Designing an antibody Fv against a SnoaL-like protein

A leucine sits in a short loop between two strands, offering both a greasy side chain and a backbone open to hydrogen bonding. It belongs to our target, a SnoaL-like domain-containing protein from Actinomycetes. Every structure and binding effect here is computed; none is measured.

Target: MTQASHKPDETAVSAALFAEIQQFYGRHMRAMDECRVEDWTGDFMHDAVFATNARPEPQHGRAEIAQNAEAAARQLQEKGILRRHCVTTLELQQATGLTLLAKTYALITKTVVGARSELEFVCTCEDVLVQHEGRWFIRHRQVYRDDLPKV

Starting design: VH: QVQLVQSGAEVKKPGASVKVSCKASGYTFDTLVINWVRQATGQGLEWMGGMISNPDVAGYAQKFQGRVTMTTNTAISTAYMELSSLRSEDTAVYYCVRFATPSDSGGSGTVNEPWGQGTLVTVSS VL: QSVLTQPPSASGTPGQRVTISCSGSSSNIGIAYVSWYQQLPGTAPKLLIYSNNKRPSGVPDRFSGSKSGTSASLAIGGLQSEDEADYYCAAEDDSPDISYVFGGGTRLTVL

The predicted pose of the binder on its target:
């Protein structure tokens, strides 16, 4: 039986691509945490879908996603709340040559200045990422908060 | 080994709709990536759209936007293509095709393999 | 109108080498892998070349593919009468969603 472990599997996600997506998520979530909503929103396709078990209906399109993110950022600032989205445990699957399925955990912390930092939410995130004009974009995001029912 | 078996031939009148099914066997993953390709008699291959199941994400060729809907039922490993407002020029053989990586282990590179046997849809008055 | 351009026909004699061109753009062949399909009369297409230049099991090594820039080529060496078929190139296209494009097809005649 020939040992295939001596060659990279031509269908495997390359180490370079994995690192590229890791950096994408780093930039993406830092933008949200620093309230740079336009930068964060720019990572979504114009017709992207963002679904979560914390909302009754998915958000459709970049404009709705941006509007909700701006409202959420404003509320956090008004309450003096610092959030950090610690995205980890990246698992990638190549769906097509230009489309990736990305699964991550998100550990979301909450801090008010002068108080102890707390783990606020643990989420799973399932993204469909599309490569377009040399960049990666989120075409579909599904988030599940562990503290809520998945339905 | 993956096989795709399509529903039988259909005869439709102009203005009607058709829904073609494509059942995958030998499929062991939750995710199914299916393309739909048609071919009119004596013509070339025409990509209509493709779909990733779980989550359901579809891309449609601009020519078919607004007339085509692609769905899946992952519990029975079946993909569907529905084409509405049929015209005589929609007479063609419709293929479902797995959009796969060469080894089914994830990675770079994709191919259309295997192909379903084809479904003839005839639109005539 | 196909997005990828192929000559509508090609011909050769047994034993000769024939090439079939496929011209695309920076939004498809320039960034994506090219596949080639063979279609015999009355049958579904069959994968012939994937990942620009690789052959699936069962495809003879006289079939070869290549890609340069925004163009691809299929070469058939040692032409045989059973090679008479339609040949299509295909690639993913740079689109906000799943998008795929085929060439218009080349009918190969073995003289």
């Amino acid at each position: 039986m020939t040992q295939a472990s001596h060659k990279p599997d031509e269908t495997a996600v390359s180490a370079a691509l994995f690192a590229e997506i890791q950096q994408f998520y780093g930039r993406h979530m830092r933008a949200m945490d620093e309230c740079r909503v336009e930068d964060w929103t720019g990572d979504f396709m114009h017709d992207a879908v963002f679904a979560t078990n914390a909302r009754p209906e998915p958000q459709h399109g970049r404009a709705e996603i941006a509007q909700n993110a701006e409202a959420a950022a404003r509320q956090l600032q008004e309450k003096g709340i610092l959030r950090r989205h610690c995205v980890t445990t990246l698992e990638l699957q190549q769906a097509t040559g230009l489309t990736l399925l990305a699964k991550t955990y998100a550990l979301i912390t909450k801090t008010v200045v002068g108080a102890r930092s707390e783990l606020e939410f643990v989420c799973t995130c399932e993204d469909v990422l599309v490569q377009h004009e040399g960049r990666w974009f989120i075409r579909h995001r599904q988030v599940y908060r562990d503290d809520l029912p998945k339905v | 080994q993956v096989q795709l078996v399509q529903s039988g031939a259909e005869v439709k009148k102009p203005g009607a709709s058709v829904k073609v099914s494509c059942k995958a066997s030998g499929y062991t993953f939750d995710t199914l990536v299916i393309n739909w390709v048609r071919q009119a008699t004596g013509q070339g291959l025409e990509w209509m759209g493709g779909m990733i199941s779980n989550p359901d994400v579809a891309g449609y060729a601009q020519k078919f936007q607004g007339r085509v809907t692609m769905t899946t039922n992952t519990a029975i490993s079946t993909a569907y293509m529905e084409l509405s407002s049929l015209r005589s020029e929609d007479t063609a053989v419709y293929y479902c095709v797995r959009f796969a990586t060469p080894s089914d282990s994830g990675g770079s590179g994709t191919v259309n393999e295997p192909w379903g046997q084809g479904t003839l849809v005839t639109v005539s008055s | 109108q196909s997005v990828l351009t192929q000559p509508p026909s090609a011909s050769g004699t047994p034993g000769q080498r024939v090439t079939i061109s496929c011209s695309g753009s920076s939004s498809n062949i320039g960034i994506a892998y090219v596949s080639w399909y063979q279609q015999l009369p009355g049958t579904a297409p069959k994968l012939l070349i994937y990942s620009n230049n690789k052959r699936p099991s069962g495809v003879p090594d006289r079939f070869s593919g290549s890609k340069s820039g925004t163009s691809a080529s299929l070469a058939i060496g040692g032409l045989q009468s059973e090679d008479e078929a339609d040949y299509y190139c295909a690639a993913e296209d740079d689109s906000p969603d799943i998008s795929y494009v085929f060439g218009g097809g080349t009918r190969l005649t073995v003289l």

HC and LC mark the binder's heavy and light chains, and unmarked residues are the target's. Numbering is sequential along each chain, not by an antibody scheme. Our leucine is Leu98, and LC Glu92 starts out hydrogen-bonded to its backbone.

1. LC Asp97 forms a salt bridge with target Arg139 but lies near the like-charged Asp47. Is LC p.Asp97Tyr a gain or a loss for binding, in your view? Result: a predicted gain, and we keep it. The pose shifts, the tyrosine rests against Asp47, and HC Val33 meets Ala95. Relief of charge repulsion may outweigh the lost salt bridge.

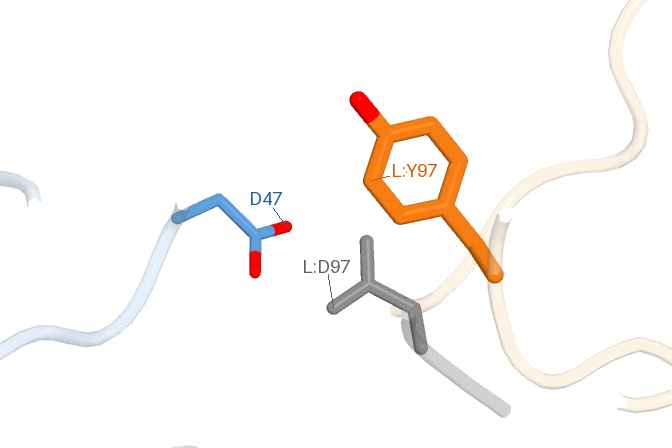
LC p.Asp97Tyr beside Asp47, with the old binder overlaid on the new pose (old side chain gray, new orange, target residues blue). The close-ups each come from a single predicted structure, whose polar contacts are dashed; the text goes by what most predictions agree on, which may be fewer bonds.

2. LC Asp94 touches target His132 and hydrogen-bonds to the Glu133 backbone. Is the LC p.Asp94His mutant a weaker or stronger partner? Result: far weaker, the prediction says. No reliable pose emerges, so we can only suspect that the larger ring fits poorly beside His132.

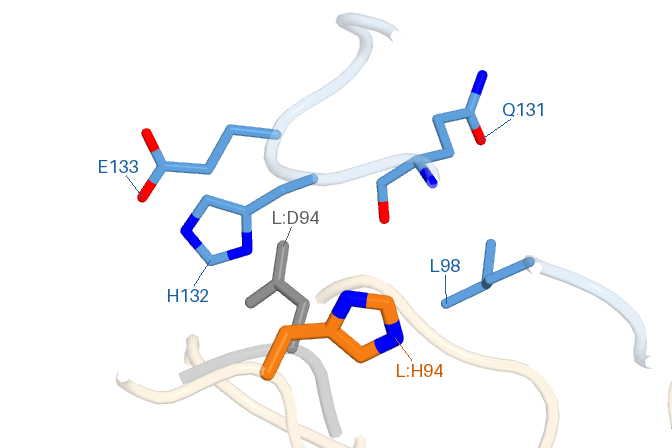
LC p.Asp94His with Leu98, Gln131, His132 and Glu133.

3. HC Pro55 lies against target Val128 and His140. Does HC p.Pro55Phe make binding less effective? Result: no, about equally effective as modelled, so proline stays. In a shifted pose, the ring meets Leu101, Glu126 and Val128, and the HC Ala58 backbone bonds to Arg139. The exchange of contacts seems even.

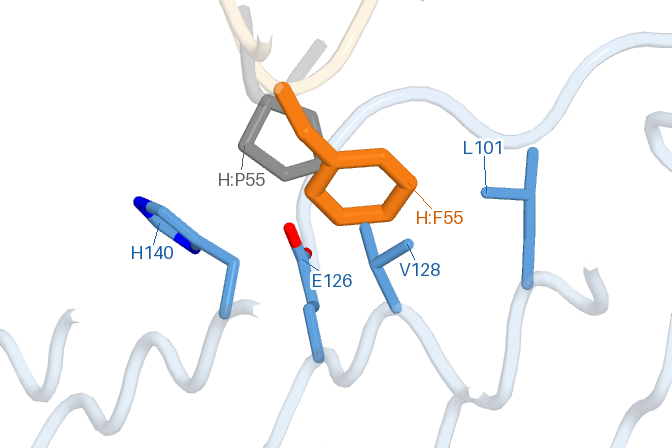
HC p.Pro55Phe with Leu101, Glu126, Val128 and His140.

4. HC Phe29 has no lasting contact with the target. Would you call HC p.Phe29Ser a gain or a loss? Result: a computed gain, carried forward. The small hydroxyl side chain hydrogen-bonds to Gln93, which plausibly helps. The pose also moves: HC Ile52 reaches Thr99 and LC Tyr97 reaches Val130, while HC Val57 leaves His140.

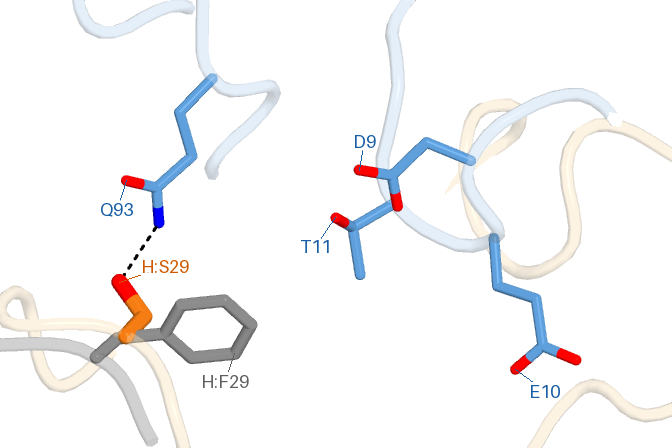
HC p.Phe29Ser with Asp9, Glu10, Thr11 and Gln93.

5. HC Pro55 touches Val128 and His140, LC Ala32 rests on Leu98, and LC Asp93 grazes that leucine. Does HC p.Pro55Phe/LC p.Ala32Ser/LC p.Asp93Leu give a weaker or stronger partner? Result: stronger, by prediction, and all three replacements stay. The phenylalanine covers Glu126, Val128 and His140, while both LC positions keep their contacts. LC Ile31 gains contact with Leu98 and LC Pro96 with Met45, though other contacts lapse. Better overall packing may explain it, but no single replacement can take the credit.

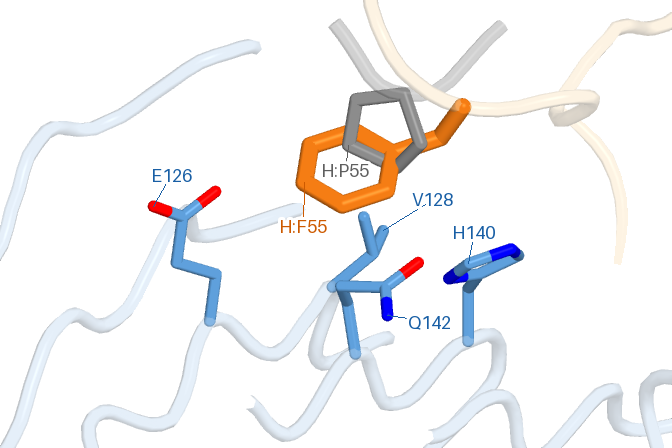
HC p.Pro55Phe with Glu126, Val128, His140 and Gln142.

6. HC Val33 contacts Ala95, HC Pro102 contacts Gln94 and Gly97, and LC Tyr100 contacts Thr96. Does HC p.Val33Ile/HC p.Pro102Val/LC p.Tyr100Ile render the binder less effective? Result: yes, far less in the prediction. The mutant cannot be placed with confidence. All three positions face one short stretch of the target, which may tolerate little reshaping.

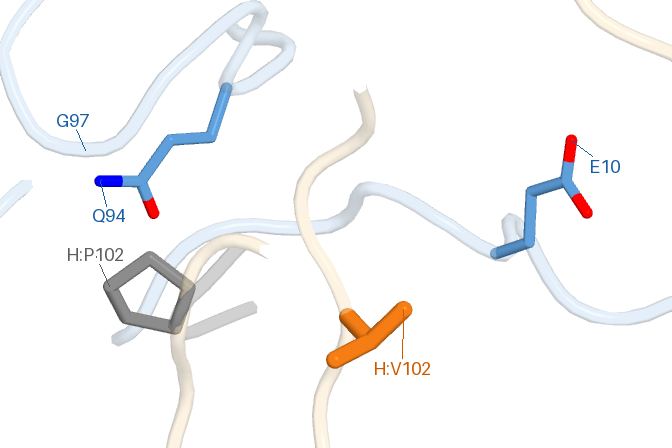
HC p.Pro102Val, overlaid on the earlier pose, with Glu10, Gln94 and Gly97.

7. HC Phe55 covers Glu126, Val128 and His140, HC Pro102 meets Gln94 and Gly97, and HC Asp104 brushes Glu10. Is HC p.Phe55Glu/HC p.Pro102Glu/HC p.Asp104Glu a gain or a loss? Result: a large predicted loss. The binder shifts, none of these glutamates holds a contact, and LC Ser32 leaves Leu98. Added negative charge near an already acidic surface may be responsible, as may losing the rigid proline.

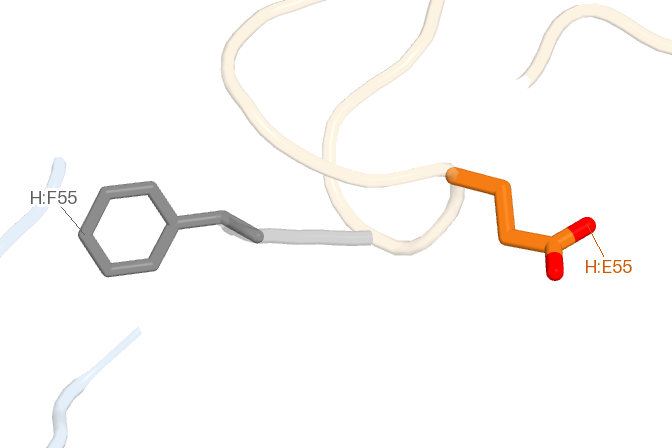
HC p.Phe55Glu, with the old binder overlaid on the new pose.

8. LC Ile31 leans on target Leu98. Is the LC p.Ile31Met mutant a weaker or stronger partner? Result: apparently neither, as computed, and we keep isoleucine. The longer, flexible methionine touches Glu133 instead, perhaps trading one modest contact for another.

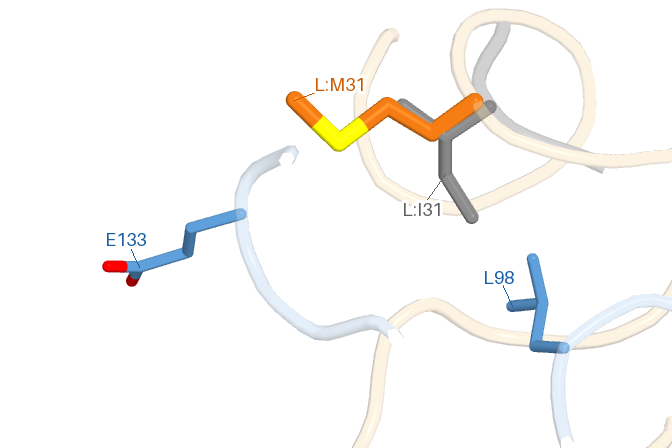
LC p.Ile31Met with Leu98 and Glu133.

9. Return to HC Phe55, lying across Glu126, Val128 and His140. Does HC p.Phe55Leu make binding less effective? Result: no, predicted binding is much the same, and the best design so far stands. Leucine retains only the Val128 contact, suggesting that the ring's wider reach adds little.

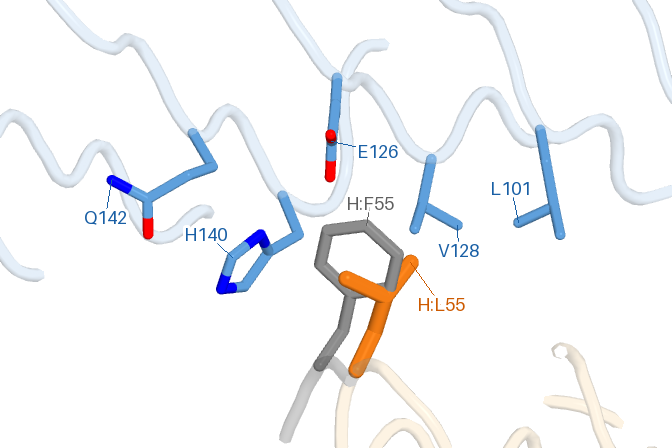
HC p.Phe55Leu with Glu126, Val128 and His140.

10. LC Ser32 sits against target Leu98. Would you judge LC p.Ser32Thr a gain or a loss? Result: a wash in the prediction, so serine stays. Threonine still touches Leu98, but LC Ile31 no longer does. The extra methyl group may merely redistribute packing around the leucine.

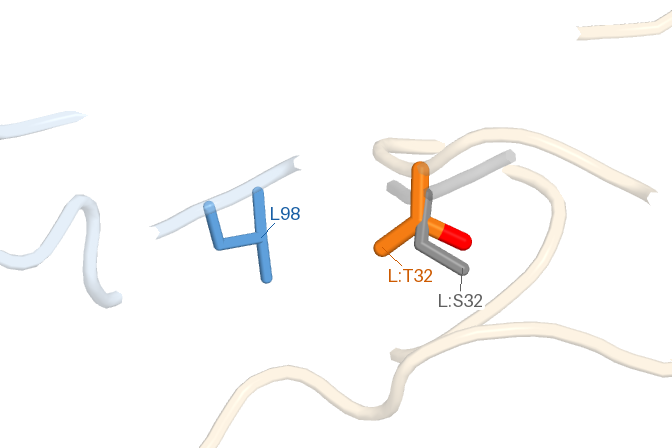
LC p.Ser32Thr beside Leu98.

11. LC Glu92 hydrogen-bonds to Thr96 and the backbone of Gly97 and Leu98. LC Ser95 skims His132, and HC Thr28 holds no contact. Does HC p.Thr28Ile/LC p.Glu92Asp/LC p.Ser95Asn give a weaker or stronger partner? Result: much weaker, as modelled. Aspartate touches Gly97 and Leu98 but makes none of those bonds. The asparagine grazes Gln131 and His132, and the isoleucine stays unengaged. The shorter acid probably cannot reach its partners, although that replacement is not tested alone.

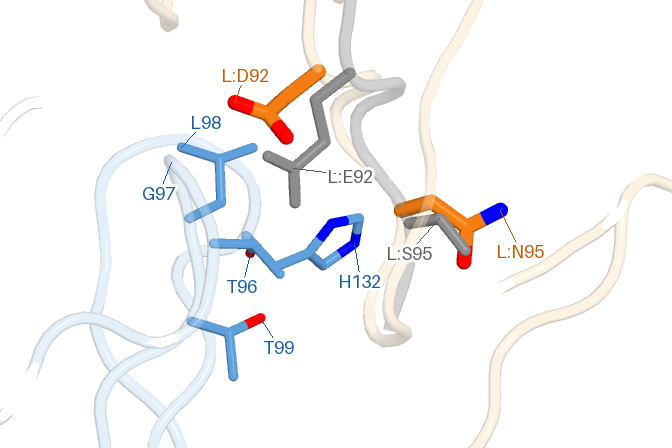
LC p.Glu92Asp/LC p.Ser95Asn with Thr96, Gly97, Leu98 and His132.

12. HC Phe55 still rests on Glu126, Val128 and His140. Does HC p.Phe55Glu alone render the binder less effective? Result: no, about equally effective by computation, and it is not adopted. Glutamate touches Val128 and hydrogen-bonds to His140, perhaps offsetting repulsion from Glu126. By itself, then, this replacement does not account for mutant 7.

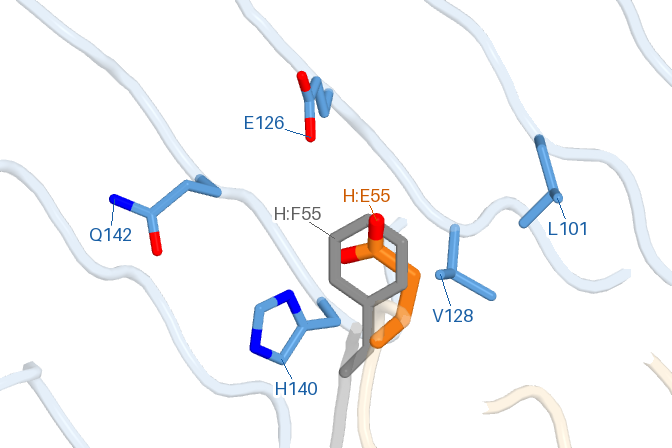
HC p.Phe55Glu with Glu126, Val128 and His140.

13. HC Phe55 covers the same patch, HC Ser103 meets Ala12 and Gln94, LC Ile31 touches Leu98, and LC Asp94 bonds to His132 and the Glu133 backbone. Is HC p.Phe55Tyr/HC p.Ser103Asn/LC p.Ile31Val/LC p.Asp94Ser a gain or a loss? Result: a predicted loss. Tyrosine hydrogen-bonds to Glu126 and asparagine to Gln94, but the smaller valine and serine only brush the target. A looser LC grip may outweigh the new HC bonds.

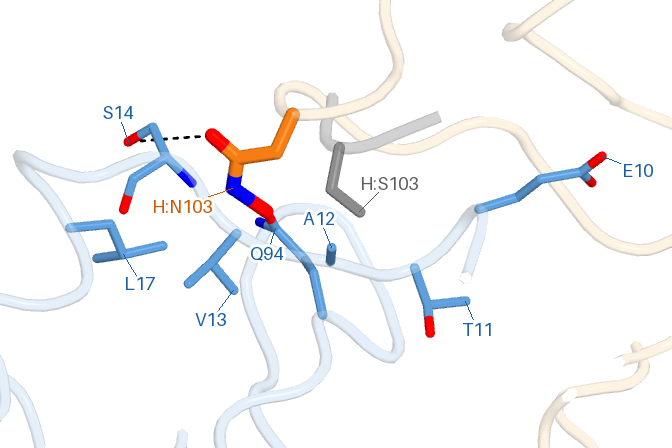
HC p.Ser103Asn with Glu10, Ala12 and Gln94.

14. HC Pro102 lies on Gln94 and Gly97, and LC Tyr33 on Gly97. LC Asp94 bonds to His132 and Glu133, while LC Ser95 grazes His132. Is the HC p.Pro102Ala/LC p.Tyr33Met/LC p.Asp94Ala/LC p.Ser95Phe mutant a weaker or stronger partner? Result: it is expected to be far weaker. HC Ala102 and LC Met33 hold no contacts, and LC Ile31 and LC Ser32 leave Leu98. LC Ala94 reaches Leu98, LC Phe95 meets Met45 and His132, and HC Arg98 pairs with Glu10, but these seemingly cannot replace the packing lost around the leucine's loop.

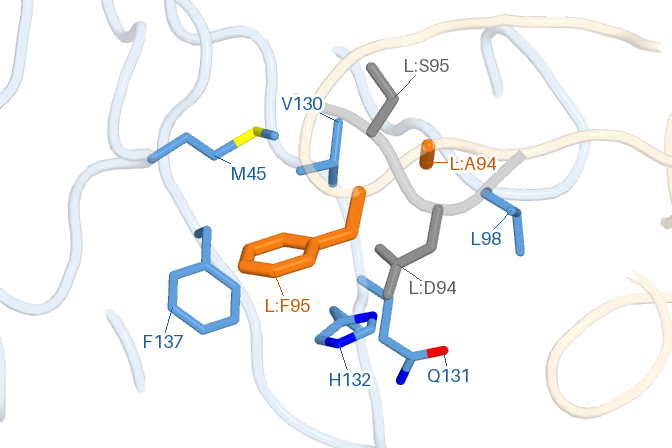
LC p.Asp94Ala/LC p.Ser95Phe with Met45, Leu98 and His132, the old binder overlaid on the new pose.

15. HC Phe55 covers Glu126, Val128 and His140, LC Asp94 holds His132 and Glu133, and LC Pro96 touches Met45. Does HC p.Phe55Ala/LC p.Asp94Ala/LC p.Pro96Ser make binding less effective? Result: no, about equally effective as predicted, and the best design so far remains. HC Ala55 touches His140, and LC Ala94 only skims His132. LC Ser96 hydrogen-bonds to Asp47 in place of LC Tyr97, and its backbone bonds to Arg139. The aspartate's bonds therefore appear dispensable, or at least replaceable.

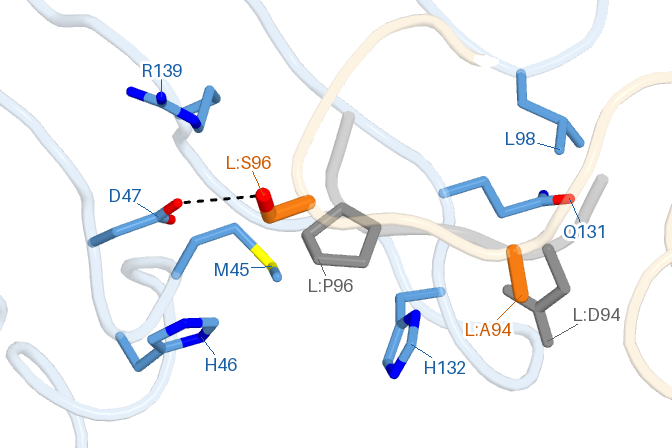
LC p.Pro96Ser/LC p.Asp94Ala with Met45, Asp47, His132 and Arg139.

16. HC Phe55 lies on its usual patch and HC Val57 on Arg139, while HC Ala58 and HC Thr110 lack stable contacts. Would you call HC p.Phe55Tyr/HC p.Val57Ile/HC p.Ala58Lys/HC p.Thr110Asp a gain or a loss? Result: a predicted gain, and all four are kept. Tyrosine hydrogen-bonds to Glu126 and touches His140 and Gln142, while isoleucine spans Val128 and Arg139. The lysine stays unengaged and the aspartate grazes Glu10. Elsewhere, HC Ile52 regains Thr99 and HC Ser103 bonds to Gln94, but HC Ser29 loses its bond to Gln93. Fuller coverage of the strands may help, though the contributions cannot be separated.

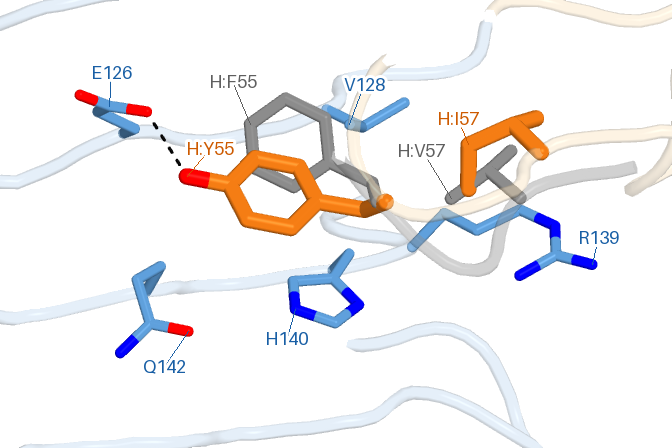
HC p.Phe55Tyr/HC p.Val57Ile with Glu126, Val128, Arg139, His140 and Gln142.

Mutant 16 is the best overall, with a confidently modelled interface and far better predicted binding than the start. It carries HC p.Phe29Ser/p.Pro55Tyr/p.Val57Ile/p.Ala58Lys/p.Thr110Asp and LC p.Ala32Ser/p.Asp93Leu/p.Asp97Tyr.

Final design: VH: QVQLVQSGAEVKKPGASVKVSCKASGYTSDTLVINWVRQATGQGLEWMGGMISNYDIKGYAQKFQGRVTMTTNTAISTAYMELSSLRSEDTAVYYCVRFATPSDSGGSGDVNEPWGQGTLVTVSS VL: QSVLTQPPSASGTPGQRVTISCSGSSSNIGISYVSWYQQLPGTAPKLLIYSNNKRPSGVPDRFSGSKSGTSASLAIGGLQSEDEADYYCAAELDSPYISYVFGGGTRLTVL

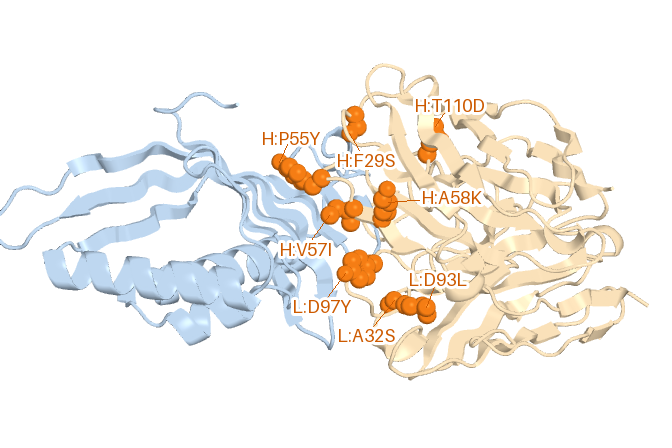
The final complex, target pale blue and binder pale orange, with side chains that differ from the start as orange spheres.

So what does this target want? The predictions favor a close fit along target Gln94 to Leu98. That means a glutamate at LC 92, long enough to bond to Thr96 and the loop backbone, with HC Pro102 and LC Tyr33 against Gly97, HC Val33 against Ala95, and a small residue at LC 32 against Leu98.

Around that core, they favor tyrosine over aspartate at LC 97 near Asp47, and serine over phenylalanine at HC 29. Aspartate suits LC 94, though alanine passes in one combination. HC 55 accepts varied side chains, and the best design pairs tyrosine there with isoleucine at HC 57.

They argue against histidine at LC 94 and, on the evidence of combined replacements only, against shortening LC Glu92 or replacing HC Pro102 and the other residues that enclose the leucine's loop.